Variants of an antibody Fv against ribosomal protein bL17

The binder covers a mostly helical surface of large ribosomal subunit protein bL17 from the Terrabacteria group. Lysines, arginines and glutamates crowd this patch, alongside a few neutral side chains and short stretches of loop. All structures and outcomes here are model predictions, and none comes from an experiment.

Target sequence: MRHQKARHLLGKPADQRKALLRSLTTELLRHEKITTTEARAKAVQSWAEKMVTLAKRGDLHARRQAAAYILDPEVVKKLFNETVTRFTERTGGYTQIVKIAPRMGDGAPMAVIQLL

Starting Fv: VH: QVQLVQSGAEVKKPGSSVKVSCKASGYTSDKRFISWVRQAPGQGLEWMGRISTKYGATNYAQKFQGRVTITADKSTSTAYMELSSLRSEDTAVYYCAREKRSESYSNAMAYWGQGTTVTVSS VL: QSVLTQPPSASGTPGQRVTISCSGSSSNDGLDDVNWYQQLPGTAPKLLIYDDNKRPRGVPDRFSGSKSGTSASLAISGLQSEDEADYYCAAYDYSLKAWVFGGGIKLTVL

Numbering runs sequentially along each chain. Binder residues carry VH or VL, and residues without a chain label belong to the target. Each variant is built on the incumbent, the best design so far, and compared with it.

1. VH R50Y is predicted to weaken binding. VH Arg50, in CDR-H2, only grazes Asn81 and Thr85, yet with tyrosine the complex cannot be modelled reliably. A rigid ring may fit poorly where a flexible side chain sat, but such light contacts do not explain the result. The starting design remains the incumbent.

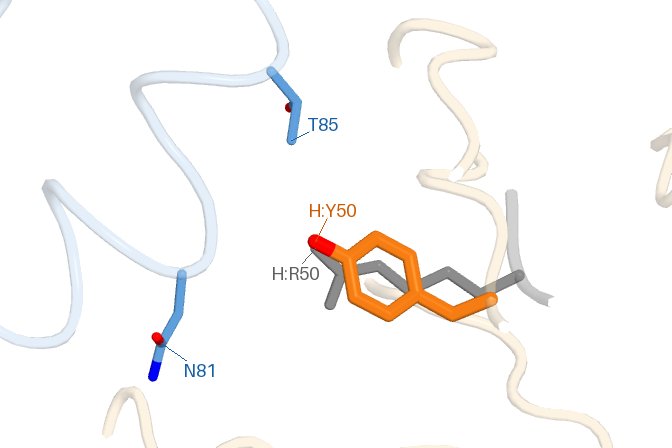
VH R50Y near Asn81 and Thr85, with the old side chain gray, the new one orange and target residues blue. Only one of the repeated predictions is pictured each time, with dashes for its possible hydrogen bonds; the description keeps to bonds found in a majority of the models.

2. With VH Y55N/VL K54F, computed binding goes down. VH Tyr55 in CDR-H2 lies against Arg86 and hydrogen-bonds to it, while VL Lys54 in CDR-L2 forms a salt bridge with Glu74. Asparagine has less reach than tyrosine and phenylalanine has no charge, so either replacement could be costly. The variant yields no dependable structure and is dropped.

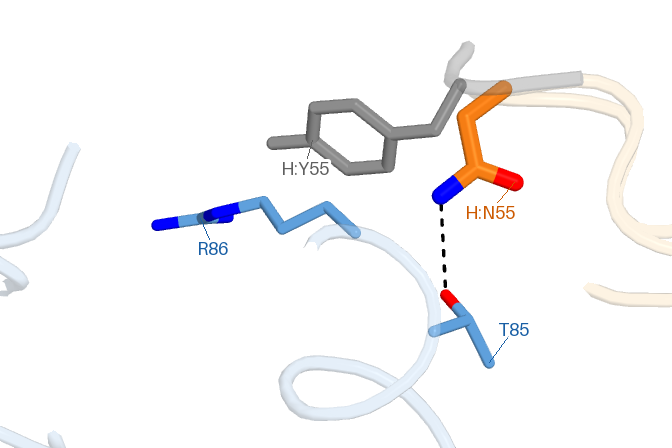
VH Y55N beside target Thr85 and Arg86.

3. VH N107Y is computed to be favorable. In CDR-H3, VH Asn107 rests against Asn81, whereas the tyrosine packs against Glu82 and hydrogen-bonds to it. A longer side chain ending in a hydroxyl plausibly suits this carboxylate. Elsewhere, VH Arg101 gains a salt bridge to Glu82 and VL Lys97 a hydrogen bond to the Ala55 backbone, although VL Tyr94 loses its bond to Arg63. This variant becomes the incumbent.

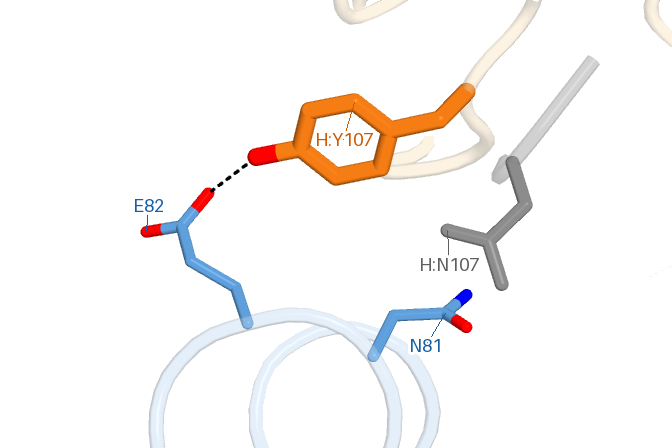
VH N107Y with target Asn81 and Glu82.

4. VH F33N/VL Y94N leaves computed binding about level. In CDR-H1, VH Phe33 touches Thr85, and its replacement finds no steady partner. In CDR-L3, VL Tyr94 lies against Arg63, Phe80 and Asn81; asparagine there contacts Gly58 and Phe80 and hydrogen-bonds to Arg63 and Asn81. New polar bonds may offset lost aromatic packing. Neither replacement is kept.

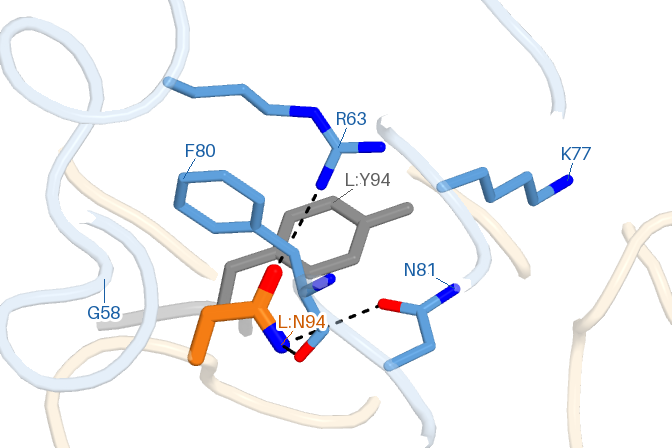
VL Y94N among target Gly58, Arg63, Lys77, Phe80 and Asn81.

5. VL D32Y is computed to be unfavorable. VL Asp32 in CDR-L1 has no lasting target contact, and tyrosine merely brushes Arg63. Meanwhile, VH Tyr55 loses its hydrogen bond to Arg86, VL Tyr94 its packing with Phe80, and VL Lys97 its packing with Lys56. The added bulk or lost charge may shift how the Fv sits. The incumbent stands.

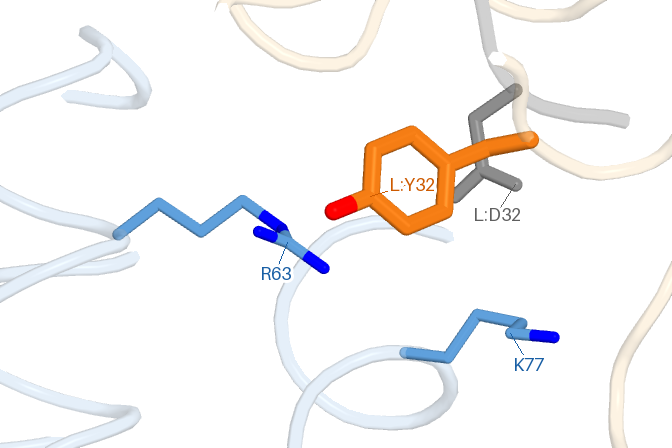
VL D32Y near target Arg63 and Lys77.

6. VL K97D is predicted to weaken binding sharply. VL Lys97 in CDR-L3 hydrogen-bonds to the backbone of Ala55 and Lys56 and lies along Lys56 and Val84. The variant cannot be placed with confidence. Aspartate is short and cannot donate side-chain hydrogen bonds to backbone carbonyls, which probably accounts for the loss. The lysine stays.

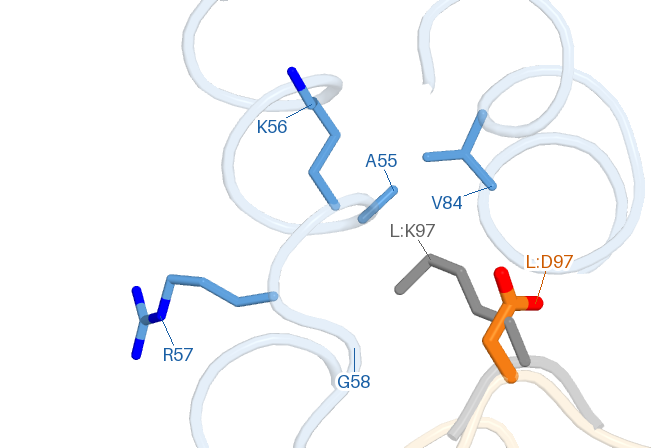
VL K97D laid onto the earlier design's pose, with target Ala55, Lys56, Arg57, Gly58 and Val84.

7. Computed binding goes down steeply with VH F33S/Y55Q. The incumbent sets VH Phe33 against Thr85 and VH Tyr55 against Arg86, the latter with a hydrogen bond. No trustworthy arrangement emerges for the variant. Removing both rings may leave this end of the target helix unsupported, though their separate shares are unknown. Both replacements are discarded.

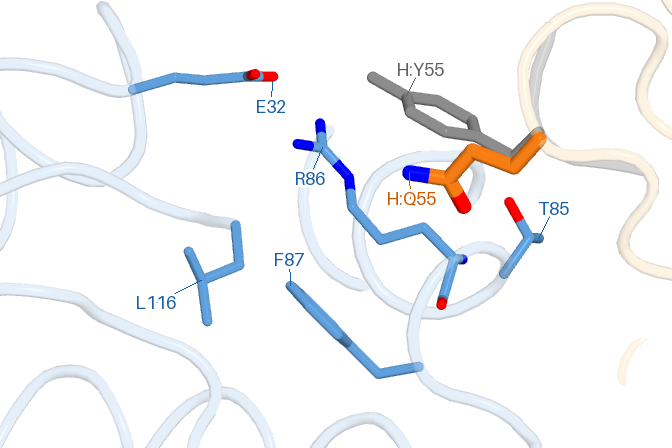
VH Y55Q overlaid on the earlier design's pose, near target Glu32, Thr85 and Arg86.

8. VH R32E/Y105G is predicted to strengthen binding. In CDR-H1, VH Arg32 forms a salt bridge with Glu82, while glutamate makes no stable contact. In CDR-H3, VH Tyr105 packs against Lys77 and Lys78 and bonds through its backbone to Asn81, while glycine only skims these residues and Glu74. These losses do not explain the gain. It may come from VH Lys54, which now forms salt bridges with target Glu32 and Glu82, despite approaching Lys78. The pair is carried forward.

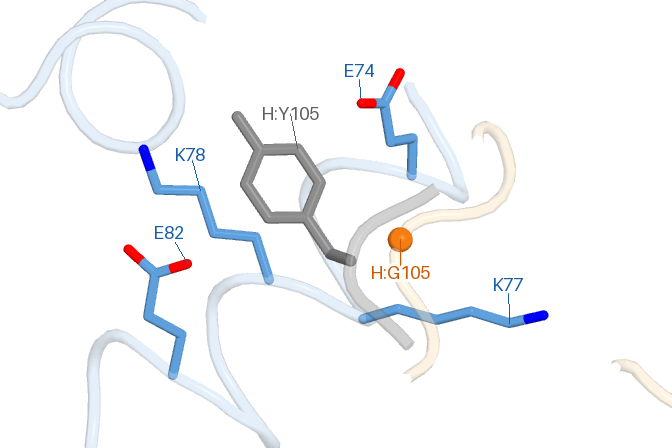
VH Y105G with target Glu74, Lys77, Lys78 and Glu82.

9. VL S95P makes little difference to computed binding. VL Ser95 in CDR-L3 hydrogen-bonds to the Asp59 backbone, and proline exchanges that bond for packing against Gly58 and Asp59. VH Lys54 and VH Tyr55 also lose their polar links to Glu82, while VH Lys54 no longer sits close to Lys78. Gains and losses appear to cancel, and the incumbent is unchanged.

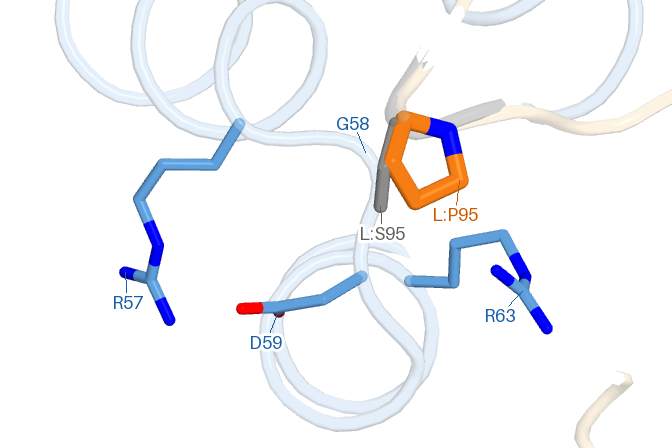
VL S95P beside target Arg57, Gly58, Asp59 and Arg63.

10. VH A57Q/R101N is computed to be strongly unfavorable. VH Ala57 in CDR-H2 sits against Thr85, and VH Arg101 in CDR-H3 lies near the like-charged Lys78. Any relief of that repulsion is apparently outweighed. Glutamine may crowd the helix, or asparagine may lack useful reach, but without a reliable structure the cause stays open. The pair is set aside.

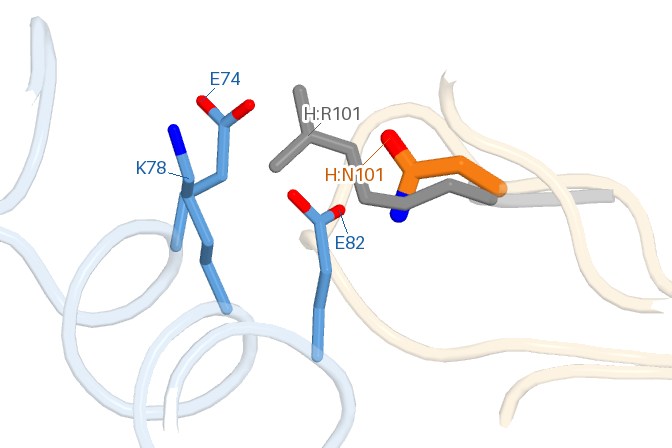
VH R101N placed on the earlier design's pose, with target Glu74, Lys78 and Glu82.

11. With VH Y55H/G105Y, computed binding goes up. VH His55 retains the tyrosine's packing and hydrogen bond with Arg86 but gives up target Glu32 and Glu82. Where glycine made only glancing contact, VH Tyr105 lies against Glu74, Lys77 and Lys78 and restores the backbone bond to Asn81. Salt bridges form from VL Asp29 to Arg64 and from VL Asp51 to Lys77, as those of VH Lys54 disappear. Neither replacement can be credited alone, and both enter the incumbent.

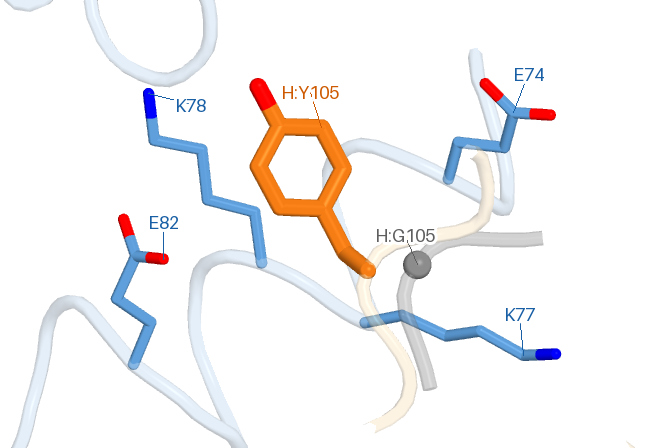
VH G105Y near target Glu74, Lys77, Lys78 and Glu82.

12. VL S95P, on this newer background, is predicted to strengthen binding. Here VL Ser95 only brushes Arg57, Gly58 and Asp59, so proline gains its packing against Gly58 and Asp59 without sacrificing a hydrogen bond. That may be why the outcome differs from variant 9. VH Ser106 also gains a hydrogen bond to Lys77. The proline is kept.

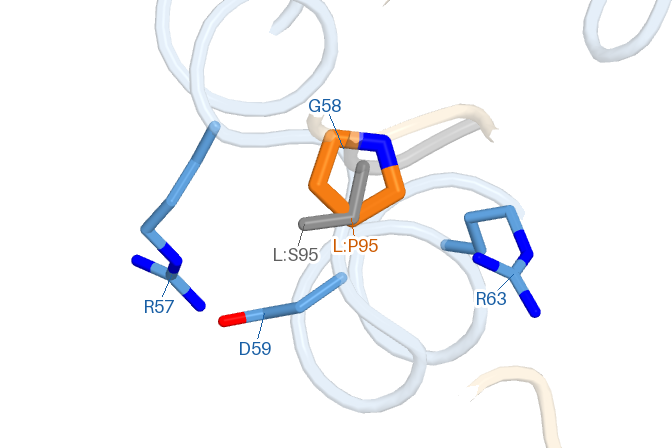
VL S95P with target Arg57, Gly58, Asp59 and Arg63.

13. VH R50T/Y107R sends computed binding far down. Threonine loses the faint contacts of VH Arg50 with Asn81 and Thr85. VH Arg107 touches Asn81 and bonds to its backbone, but lacks the tyrosine's hold on Glu82. The links from VH His55 to Arg86, VH Arg101 to Glu82 and VL Asp33 to Lys77 also vanish. A salt bridge from VH Lys54 to Glu82 seems too little compensation, and the incumbent holds.

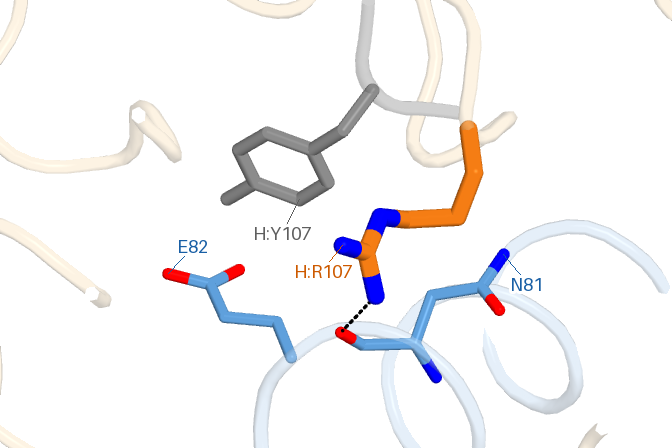
VH Y107R beside target Asn81 and Glu82.

14. VH E32R/Y105G is computed to be favorable. VH Glu32 sits near the like-charged Glu82, whereas arginine packs against it and forms a salt bridge, albeit close to Lys78. Glycine surrenders the tyrosine's packing with Lys77, Lys78 and Glu82 and its backbone bond to Asn81. VH Arg50 now hydrogen-bonds to Asn81 and VH Phe33 moves from Thr85 to Glu82, while VH Arg101 loses its bridge to Glu82. Turning repulsion into attraction may help, but the opposite charge swap accompanies a gain in variant 8, so context probably matters. Both replacements are kept.

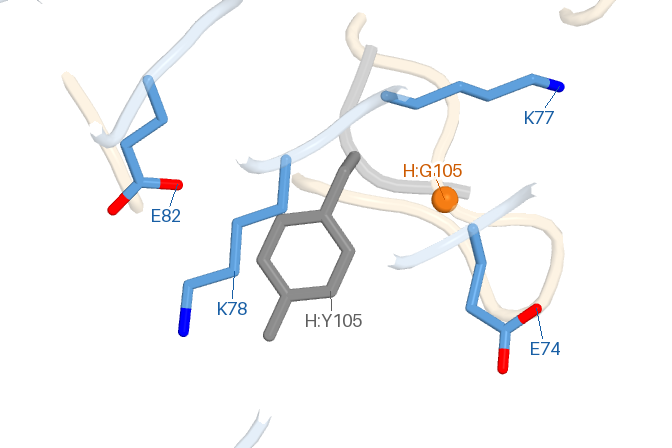
VH Y105G among target Glu74, Lys77, Lys78 and Glu82.

Variant 14 is the best design overall, with far better predicted binding than the start and a confidently modelled interface. Its net replacements are VH Y55H/Y105G/N107Y and VL S95P.

Final Fv: VH: QVQLVQSGAEVKKPGSSVKVSCKASGYTSDKRFISWVRQAPGQGLEWMGRISTKHGATNYAQKFQGRVTITADKSTSTAYMELSSLRSEDTAVYYCAREKRSESGSYAMAYWGQGTTVTVSS VL: QSVLTQPPSASGTPGQRVTISCSGSSSNDGLDDVNWYQQLPGTAPKLLIYDDNKRPRGVPDRFSGSKSGTSASLAISGLQSEDEADYYCAAYDYPLKAWVFGGGIKLTVL

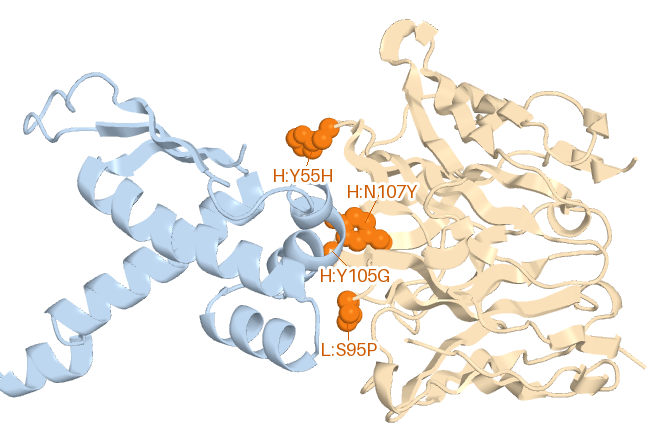
The whole final complex, with the target pale blue, the binder pale orange and side chains that differ from the start as orange spheres.

The predictions favor a binder that grips the stretch from Glu74 to Arg86 with aromatic and charged side chains. Tyrosine at VH 107, packed against and bonded to Glu82, has the support of a single replacement. Around it, VH Arg32 and VH Phe33 meet Glu82, VH Arg50 bonds to Asn81, and VH Arg101 reaches Lys78 and the Glu74 backbone. Arg86 is met by a hydrogen-bonding ring at VH 55 and a small alanine at VH 57, while VL Asp33 and VL Asp51 pair with Lys77.

On the neighboring patch, the predictions favor lysine at VL 97 for the Ala55 and Lys56 backbone, and proline at VL 95 when serine has no bond to lose. VL Tyr94 covers Arg63 and Phe80, though asparagine may be tolerated there. Preferences at VH 32 and VH 105 remain uncertain, since neither changes alone.

The replacements to avoid are aspartate at VL 97 and tyrosine at VH 50 or VL 32. Paired replacements also argue against removing the rings at VH 33 and VH 55 together, and against VH Y55N/VL K54F, VH A57Q/R101N and VH R50T/Y107R.